The starting design is an 84-residue helical minibinder that lays its fourth and fifth helices across the β-strands of a lipocalin-like domain-containing protein from Sordariales. All structures and binding effects described here are computed predictions, not laboratory measurements.

Target sequence: MKTQVIINFLAGTYSLLNNTQWRNGTMVPDPWGEQPAGLLTYTRYGYMSAVMNSMEPEMRPPGIQWPPSNGGSIDDWALIGKSSLSYAGPFSLNTSVPLTKFSGQVLHGPVTTSSIPRLVGGIQRRNFTVIEQDGEVYLSIAVITTQVGAKSEIWWKRIAKG

Starting binder: MTFEELVKKAVEATREMFKKQGTLTEESDRILDAVKAAAGNIEELKKALAKASIKVLIGLFFFFYMYDSFEDDAKFTEAVAAYN

Helix 4 supplies most of the interface, running from the target's Ile131, Tyr138 and Trp155 toward its Trp22 and Lys151. Helix 5 covers target Phe102 and Thr129, and the binder's tail hydrogen-bonds to the backbone of a target strand. Each variant is compared with the baseline, the best design so far, and its swaps carry forward only if it scores above that baseline.

What happens with V80F, in helix 5? Binder Val80 rests against target Phe102 and Thr129. The swap is predicted to weaken binding. The variant has no reliably modelled pose, so the cause is uncertain, but a phenyl ring may be too bulky for the space valine occupies.

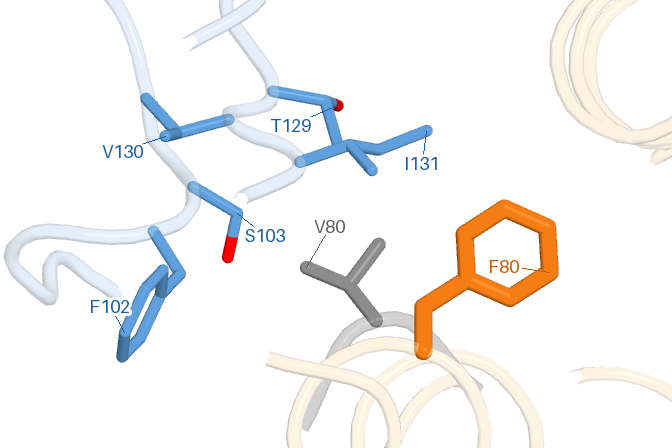
The V80F site, with the old side chain in gray, the new one in orange and target residues, including Phe102, Thr129 and Ile131, in blue. Dashes in these pictures mark polar contacts in a single prediction; the text counts only contacts that most of the models share.

How does Y65F+F70S fare? Binder Tyr65 hydrogen-bonds to target Asn127 and leans on target Lys151, while binder Phe70 has no consistent partner. Predicted affinity is about the same. The new Phe65 only grazes target Ile144 and Lys151, Ser70 makes no lasting contact, and binder Lys20 loses a hydrogen bond to the target backbone. The tyrosine's bond seems to contribute little.

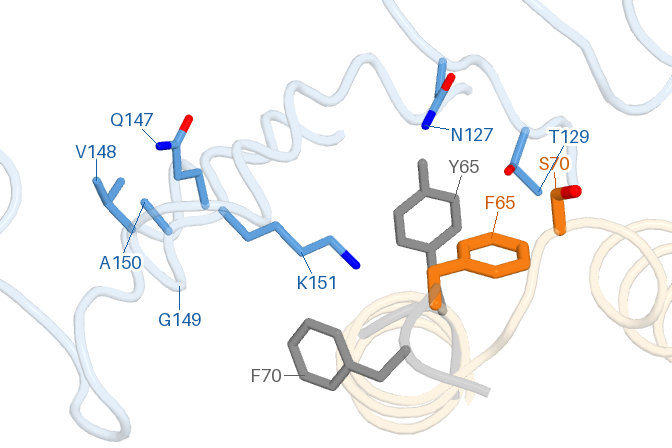
Y65F+F70S, shown with target Asn127, Thr129 and Lys151.

What about Y65Q? This swap replaces the same tyrosine, beside target Asn127 and Lys151, with a flexible amide. The variant scores far above the baseline and takes its place. Gln65 hydrogen-bonds to target Lys151 and lies against target Ile144. Binder Ser69 and Phe70 now reach target Ile144 and Thr146, respectively, though some contacts elsewhere are lost. A slim polar side chain apparently suits this spot better than either aromatic ring.

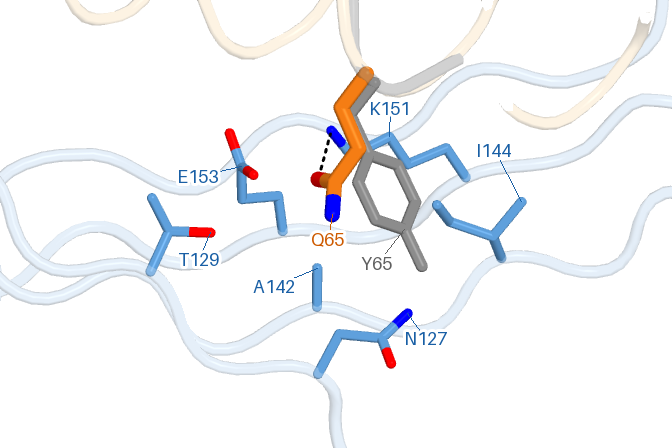
Y65Q among target Asn127, Ile144, Lys151 and Glu153.

What does L57Y+F62Q do to helix 4? Binder Leu57 touches target Ile131, and binder Phe62 spreads over the target's Thr20, Trp22, Lys151 and Glu153. The pair is strongly disfavored by the calculation. No dependable pose emerges, so contacts cannot explain the result, and either swap could be responsible.

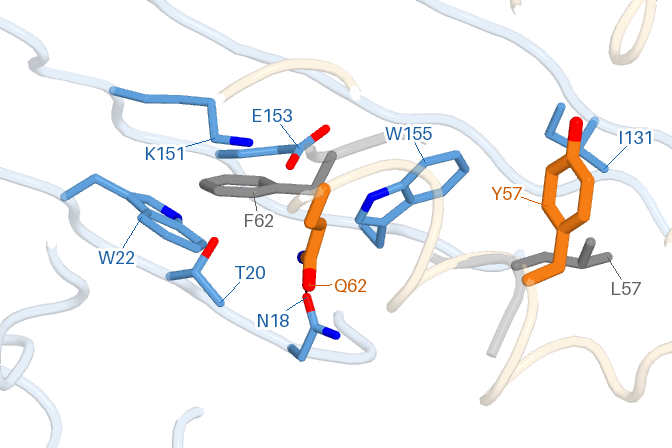
L57Y+F62Q, with target Trp22, Ile131, Lys151 and Glu153.

How does the interface respond to F76R? Binder Phe76, in helix 5, sits against target Thr129. Predicted affinity is much lower. Arg76 contacts target Asn127 and hydrogen-bonds to the target's Ser103 and Phe128 backbone, while binder Gln65 leaves target Ile144. The new bonds may not repay the cost of stripping water from a charged group.

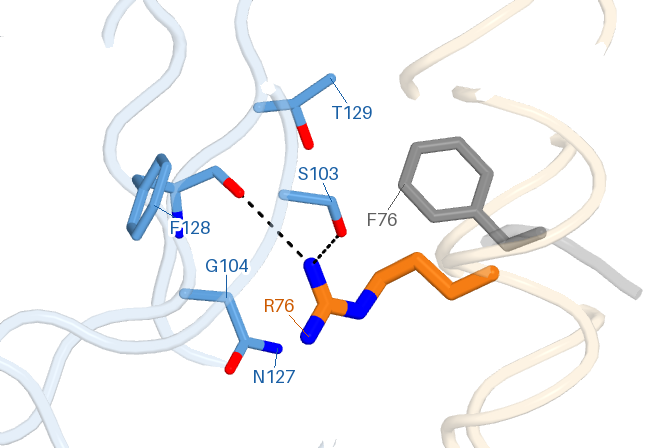
F76R beside target Ser103, Asn127, Phe128 and Thr129.

What comes of I58M+M66K? In helix 4, Ile58 meets target Trp155, and Met66 lies against target Trp22 and Lys151. The combination is expected to hurt considerably. Met58 keeps the Trp155 contact and adds target Tyr138, but Lys66 has no stable partner, and nearby contacts with target Ile144 and Thr146 disappear. Repulsion between the new lysine and target Lys151 is plausible, although the swaps are not separated.

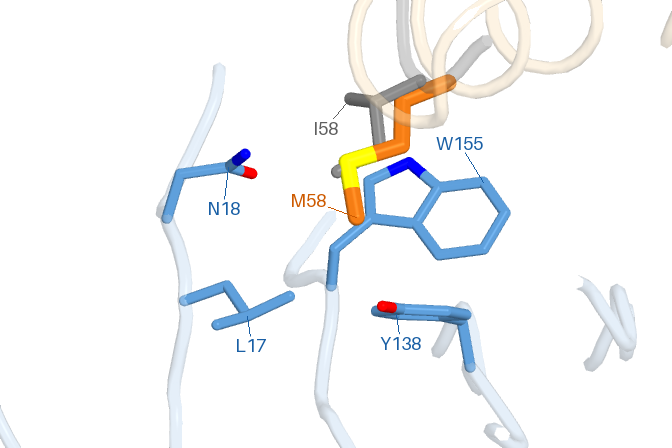
I58M, shown with target Leu17, Tyr138 and Trp155.

What is the effect of F61W? Binder Phe61 faces target Ile131 from the middle of helix 4. The variant scores about level with the baseline. Trp61 holds the same contact, while binder Ile54 and Leu57 lose theirs with Ile131, and binder Leu57 and Tyr83 pick up target Gln133. The larger ring seems to redistribute contacts without a net gain.

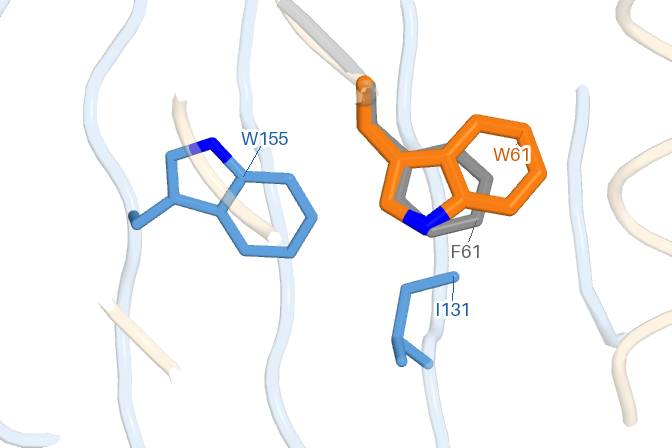
F61W next to target Ile131 and Trp155.

And L57K? Binder Leu57 makes a hydrophobic contact with target Ile131. This swap is predicted to weaken binding sharply. Lys57 still reaches Ile131 and adds a hydrogen bond to target Gln133, but binder Gln65 and Ser69 both lose target Ile144. As at position 76, placing a charge against a largely nonpolar surface probably costs more than hydrogen bonding returns.

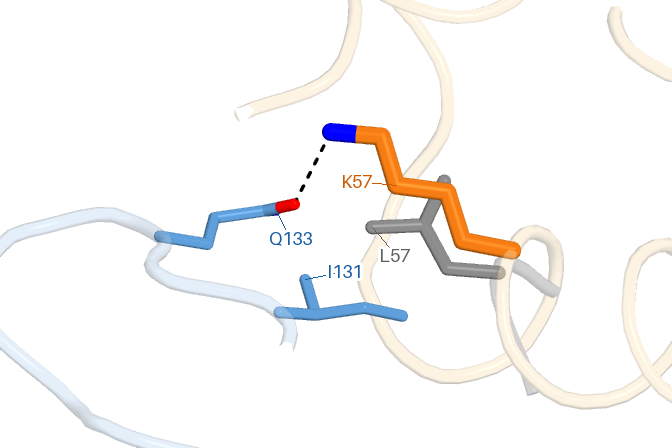
L57K with target Ile131 and Gln133.

Where does I54Y+F61E land? Binder Ile54 and Phe61 both touch target Ile131, and Ile54 also meets target Tyr138. The variant scores far below the baseline. It cannot be placed on the target with confidence, which leaves the reason open. Tyrosine could crowd the start of helix 4, or glutamate could be poorly accommodated on the hydrophobic patch.

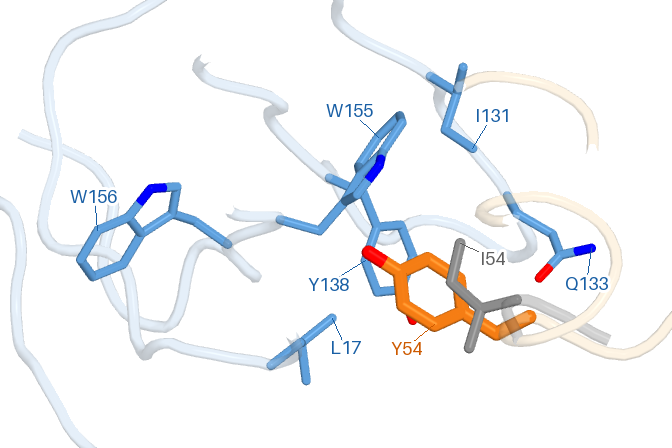
I54Y, with the variant laid onto the earlier design's pose, near target Ile131, Tyr138 and Trp155.

What does A81N change? Binder Ala81, near the end of helix 5, has no regular contact with the target. The swap is expected to help, and it joins Y65Q in the baseline. Asn81 rests on target Phe102 and hydrogen-bonds to the backbone of target Val130 and Glu132. The pose shifts, bringing binder Phe61 onto target Thr129 and Trp155 while contacts with target Ile144 and Thr146 fall away. An amide can both donate and accept hydrogen bonds, which likely suits the exposed backbone of this strand.

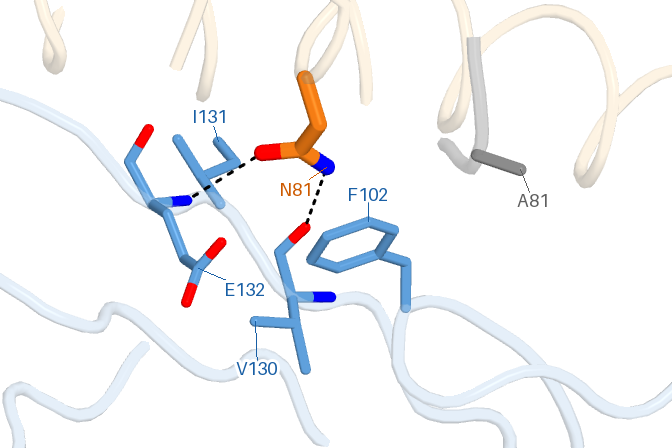
A81N, with the old binder laid onto the new pose, beside target Phe102, Val130 and Glu132.

How does I58W+E71L compare? Binder Ile58 contacts target Trp155, and binder Glu71 touches Pro98 in a target loop. Predicted affinity is far lower. Trp58 spreads across the target's Leu17, Tyr138 and Trp155, but binder Phe61 loses Trp155, binder Gln65 loses a hydrogen bond to target Thr129, and Leu71 finds no steady partner. The bulky ring may displace its neighbors, though the loss at position 71 could also matter.

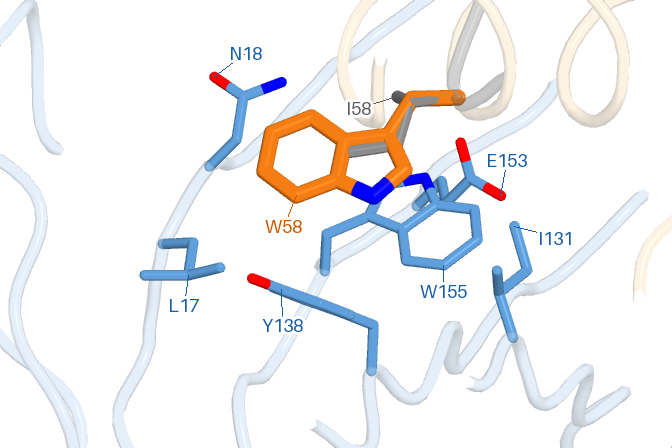
I58W among target Leu17, Tyr138 and Trp155.

What follows from F62R+F70V? Binder Phe62 covers the target's Thr20, Trp22, Lys151 and Glu153, and binder Phe70 now nestles against its Val97, Pro98 and Asn127. The calculation disfavors this pair. Arg62 gains a hydrogen bond to target Asn18 but no longer packs against Lys151 or Glu153. Val70 falls out of contact, and binder Glu71 leaves Pro98. Losing hold of that target loop may account for part of the drop.

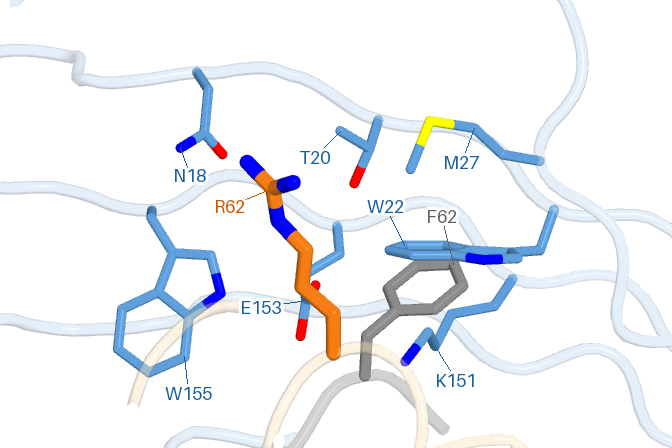
F62R, shown with target Asn18, Thr20, Trp22 and Lys151.

What if two neighboring rings shrink, in F61V+F62S? Binder Phe61 touches target Thr129, Ile131 and Trp155, while Phe62 occupies the patch around target Trp22 and Glu153. The pair is predicted to strengthen binding, and both swaps enter the baseline. Val61 keeps the same partners. Ser62 retains a backbone hydrogen bond to target Lys151 and adds bonds to target Glu153 and Trp155, and binder Thr77 gains target Thr129. A short hydroxyl may fit these polar groups better than glutamine or arginine does, but each was tried alongside another swap.

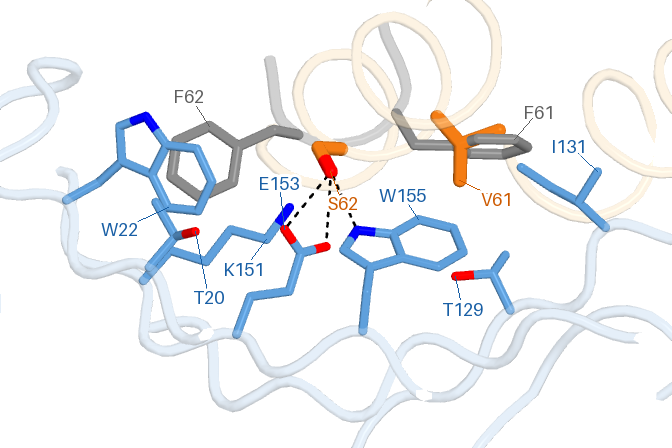
F61V+F62S with target Ile131, Lys151, Glu153 and Trp155.

How about D73N, which removes a charge from helix 5? Binder Asp73 only brushes target Ser103. Predicted affinity is essentially unchanged. Asn73 forms a hydrogen bond to target Thr129, while binder Phe70 loses touch with target Gln105. The new bond may simply replace one with water.

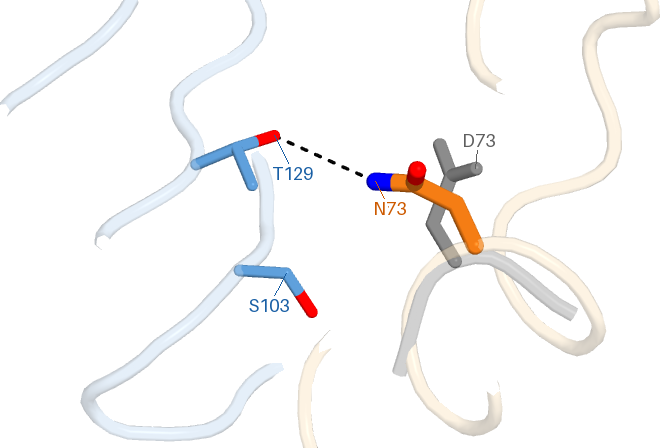
D73N near target Ser103 and Thr129.

What does F63M+D73T bring? Binder Phe63 leans on target Trp22, and Asp73 has its glancing contact with target Ser103. The variant is favored by the calculation and becomes the baseline. Met63 stays on Trp22, and Thr73 skims target Ser103 and Thr129. Binder Met17 regains Trp22, binder Glu78 reaches target Phe102, and binder Ser62 trades its bond to target Trp155 for one to Lys151. The gain may come from subtle resettling, and neither swap can claim it alone.

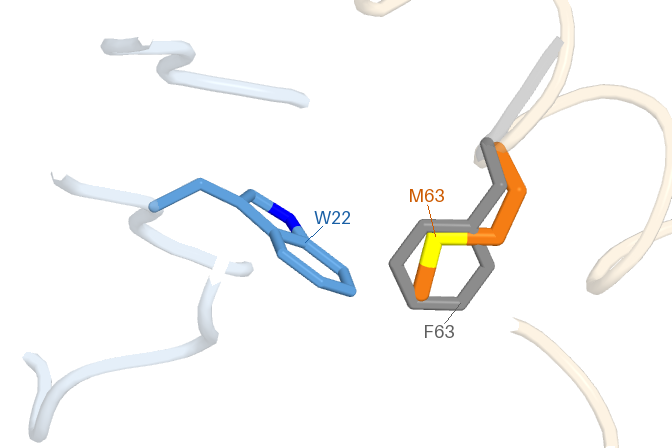
F63M beside target Trp22.

How does M66D+E78G turn out? Binder Met66 lies along target Lys151, and binder Glu78 against target Phe102. The calculation finds little difference from the baseline. Asp66 forms a salt bridge with Lys151, but Gly78 hardly reaches Phe102, and binder Gln65 loses the contact it had recovered with target Ile144. Gains and losses may cancel.

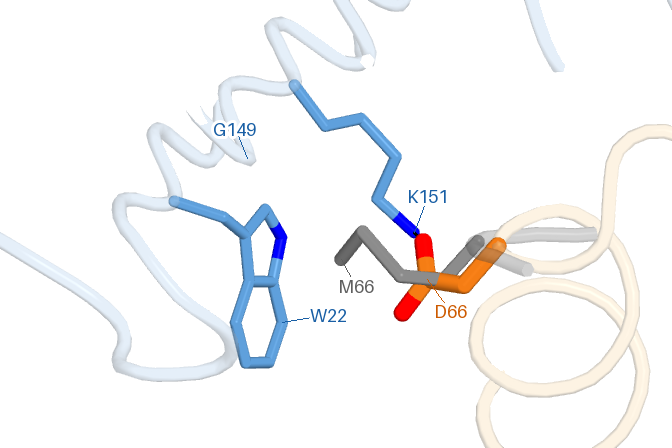
M66D with target Trp22, Gly149 and Lys151.

And M66F+E71D? Binder Met66 again starts against target Lys151, with binder Glu71 on target Pro98. This pair is expected neither to help nor to hurt. Phe66 touches both Lys151 and target Trp22, Asp71 keeps Pro98, and binder Asp68 meets target Thr146. Position 66 appears to tolerate quite different side chains.

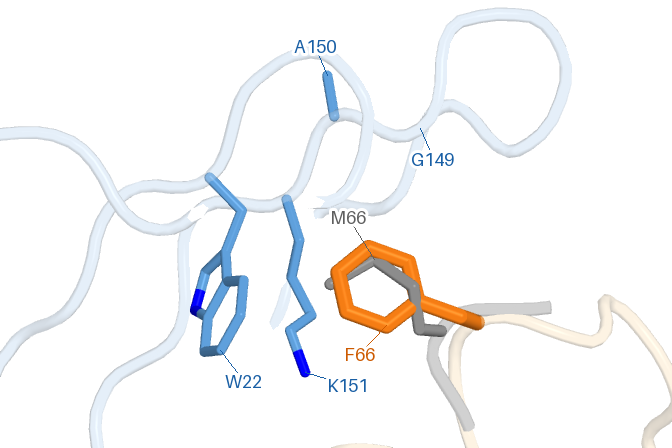
M66F, shown with target Trp22, Ala150 and Lys151.

What does N84H do at the binder's tip? Asn84 lies against target Glu132 and hydrogen-bonds to its backbone. The variant scores roughly the same as the baseline. His84 keeps the contact without the bond, which may be dispensable because binder Asn81 already engages that strand.

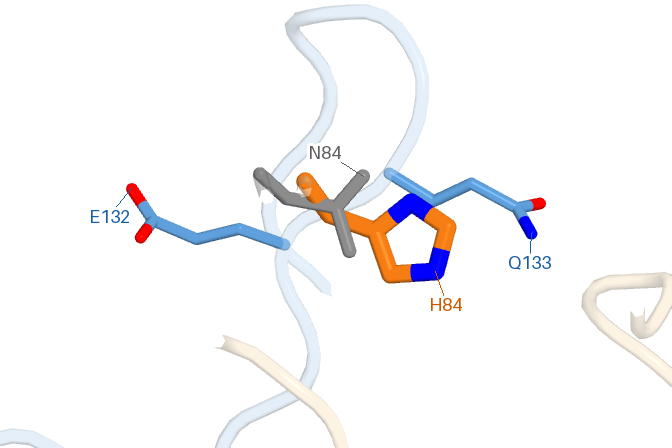
N84H next to target Glu132 and Gln133.

The best design overall carries F61V+F62S+F63M+Y65Q+D73T+A81N. It scores far above the start, and its interface is modelled with confidence.

Final binder: MTFEELVKKAVEATREMFKKQGTLTEESDRILDAVKAAAGNIEELKKALAKASIKVLIGLVSMFQMYDSFEDTAKFTEAVNAYN

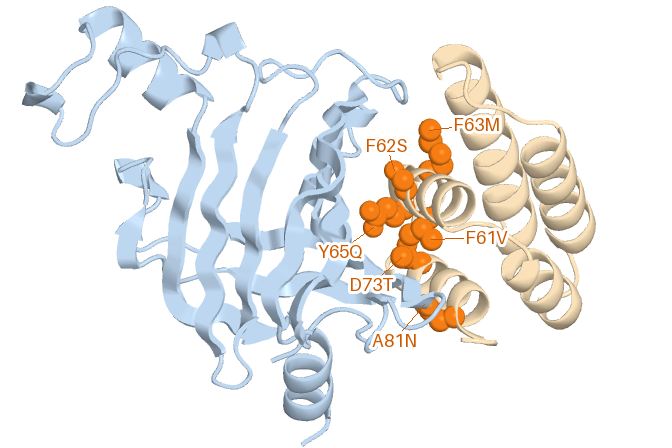
The whole final complex, with the target in pale blue, the binder in pale orange and side chains that differ from the start as orange spheres.

Against this target, the predictions favor a compact hydrophobic stripe, binder Ile54, Leu57, Ile58 and Val61, over the target's Ile131, Tyr138 and Trp155, with binder Val80 alongside. Nonpolar side chains also cover the flanks: binder Met17 and Met63 on target Trp22, and binder Phe70 on target Val97 and Pro98.

Around that stripe, they favor neutral polar side chains with well-placed partners. The clearest cases, each isolated by a single swap, are glutamine at binder position 65, near target Ile144, Lys151 and Glu153, and asparagine at 81, on the backbone of target Val130 and Glu132. Serine at 62 fits the pattern, though its support comes from a paired swap.

The predictions argue against positive charge at binder positions 57 and 76, even when it brings new hydrogen bonds, and against a large ring at 80. Paired swaps cast more tentative doubt on bulky aromatics at 54 and 58, glutamate at 61 and lysine at 66.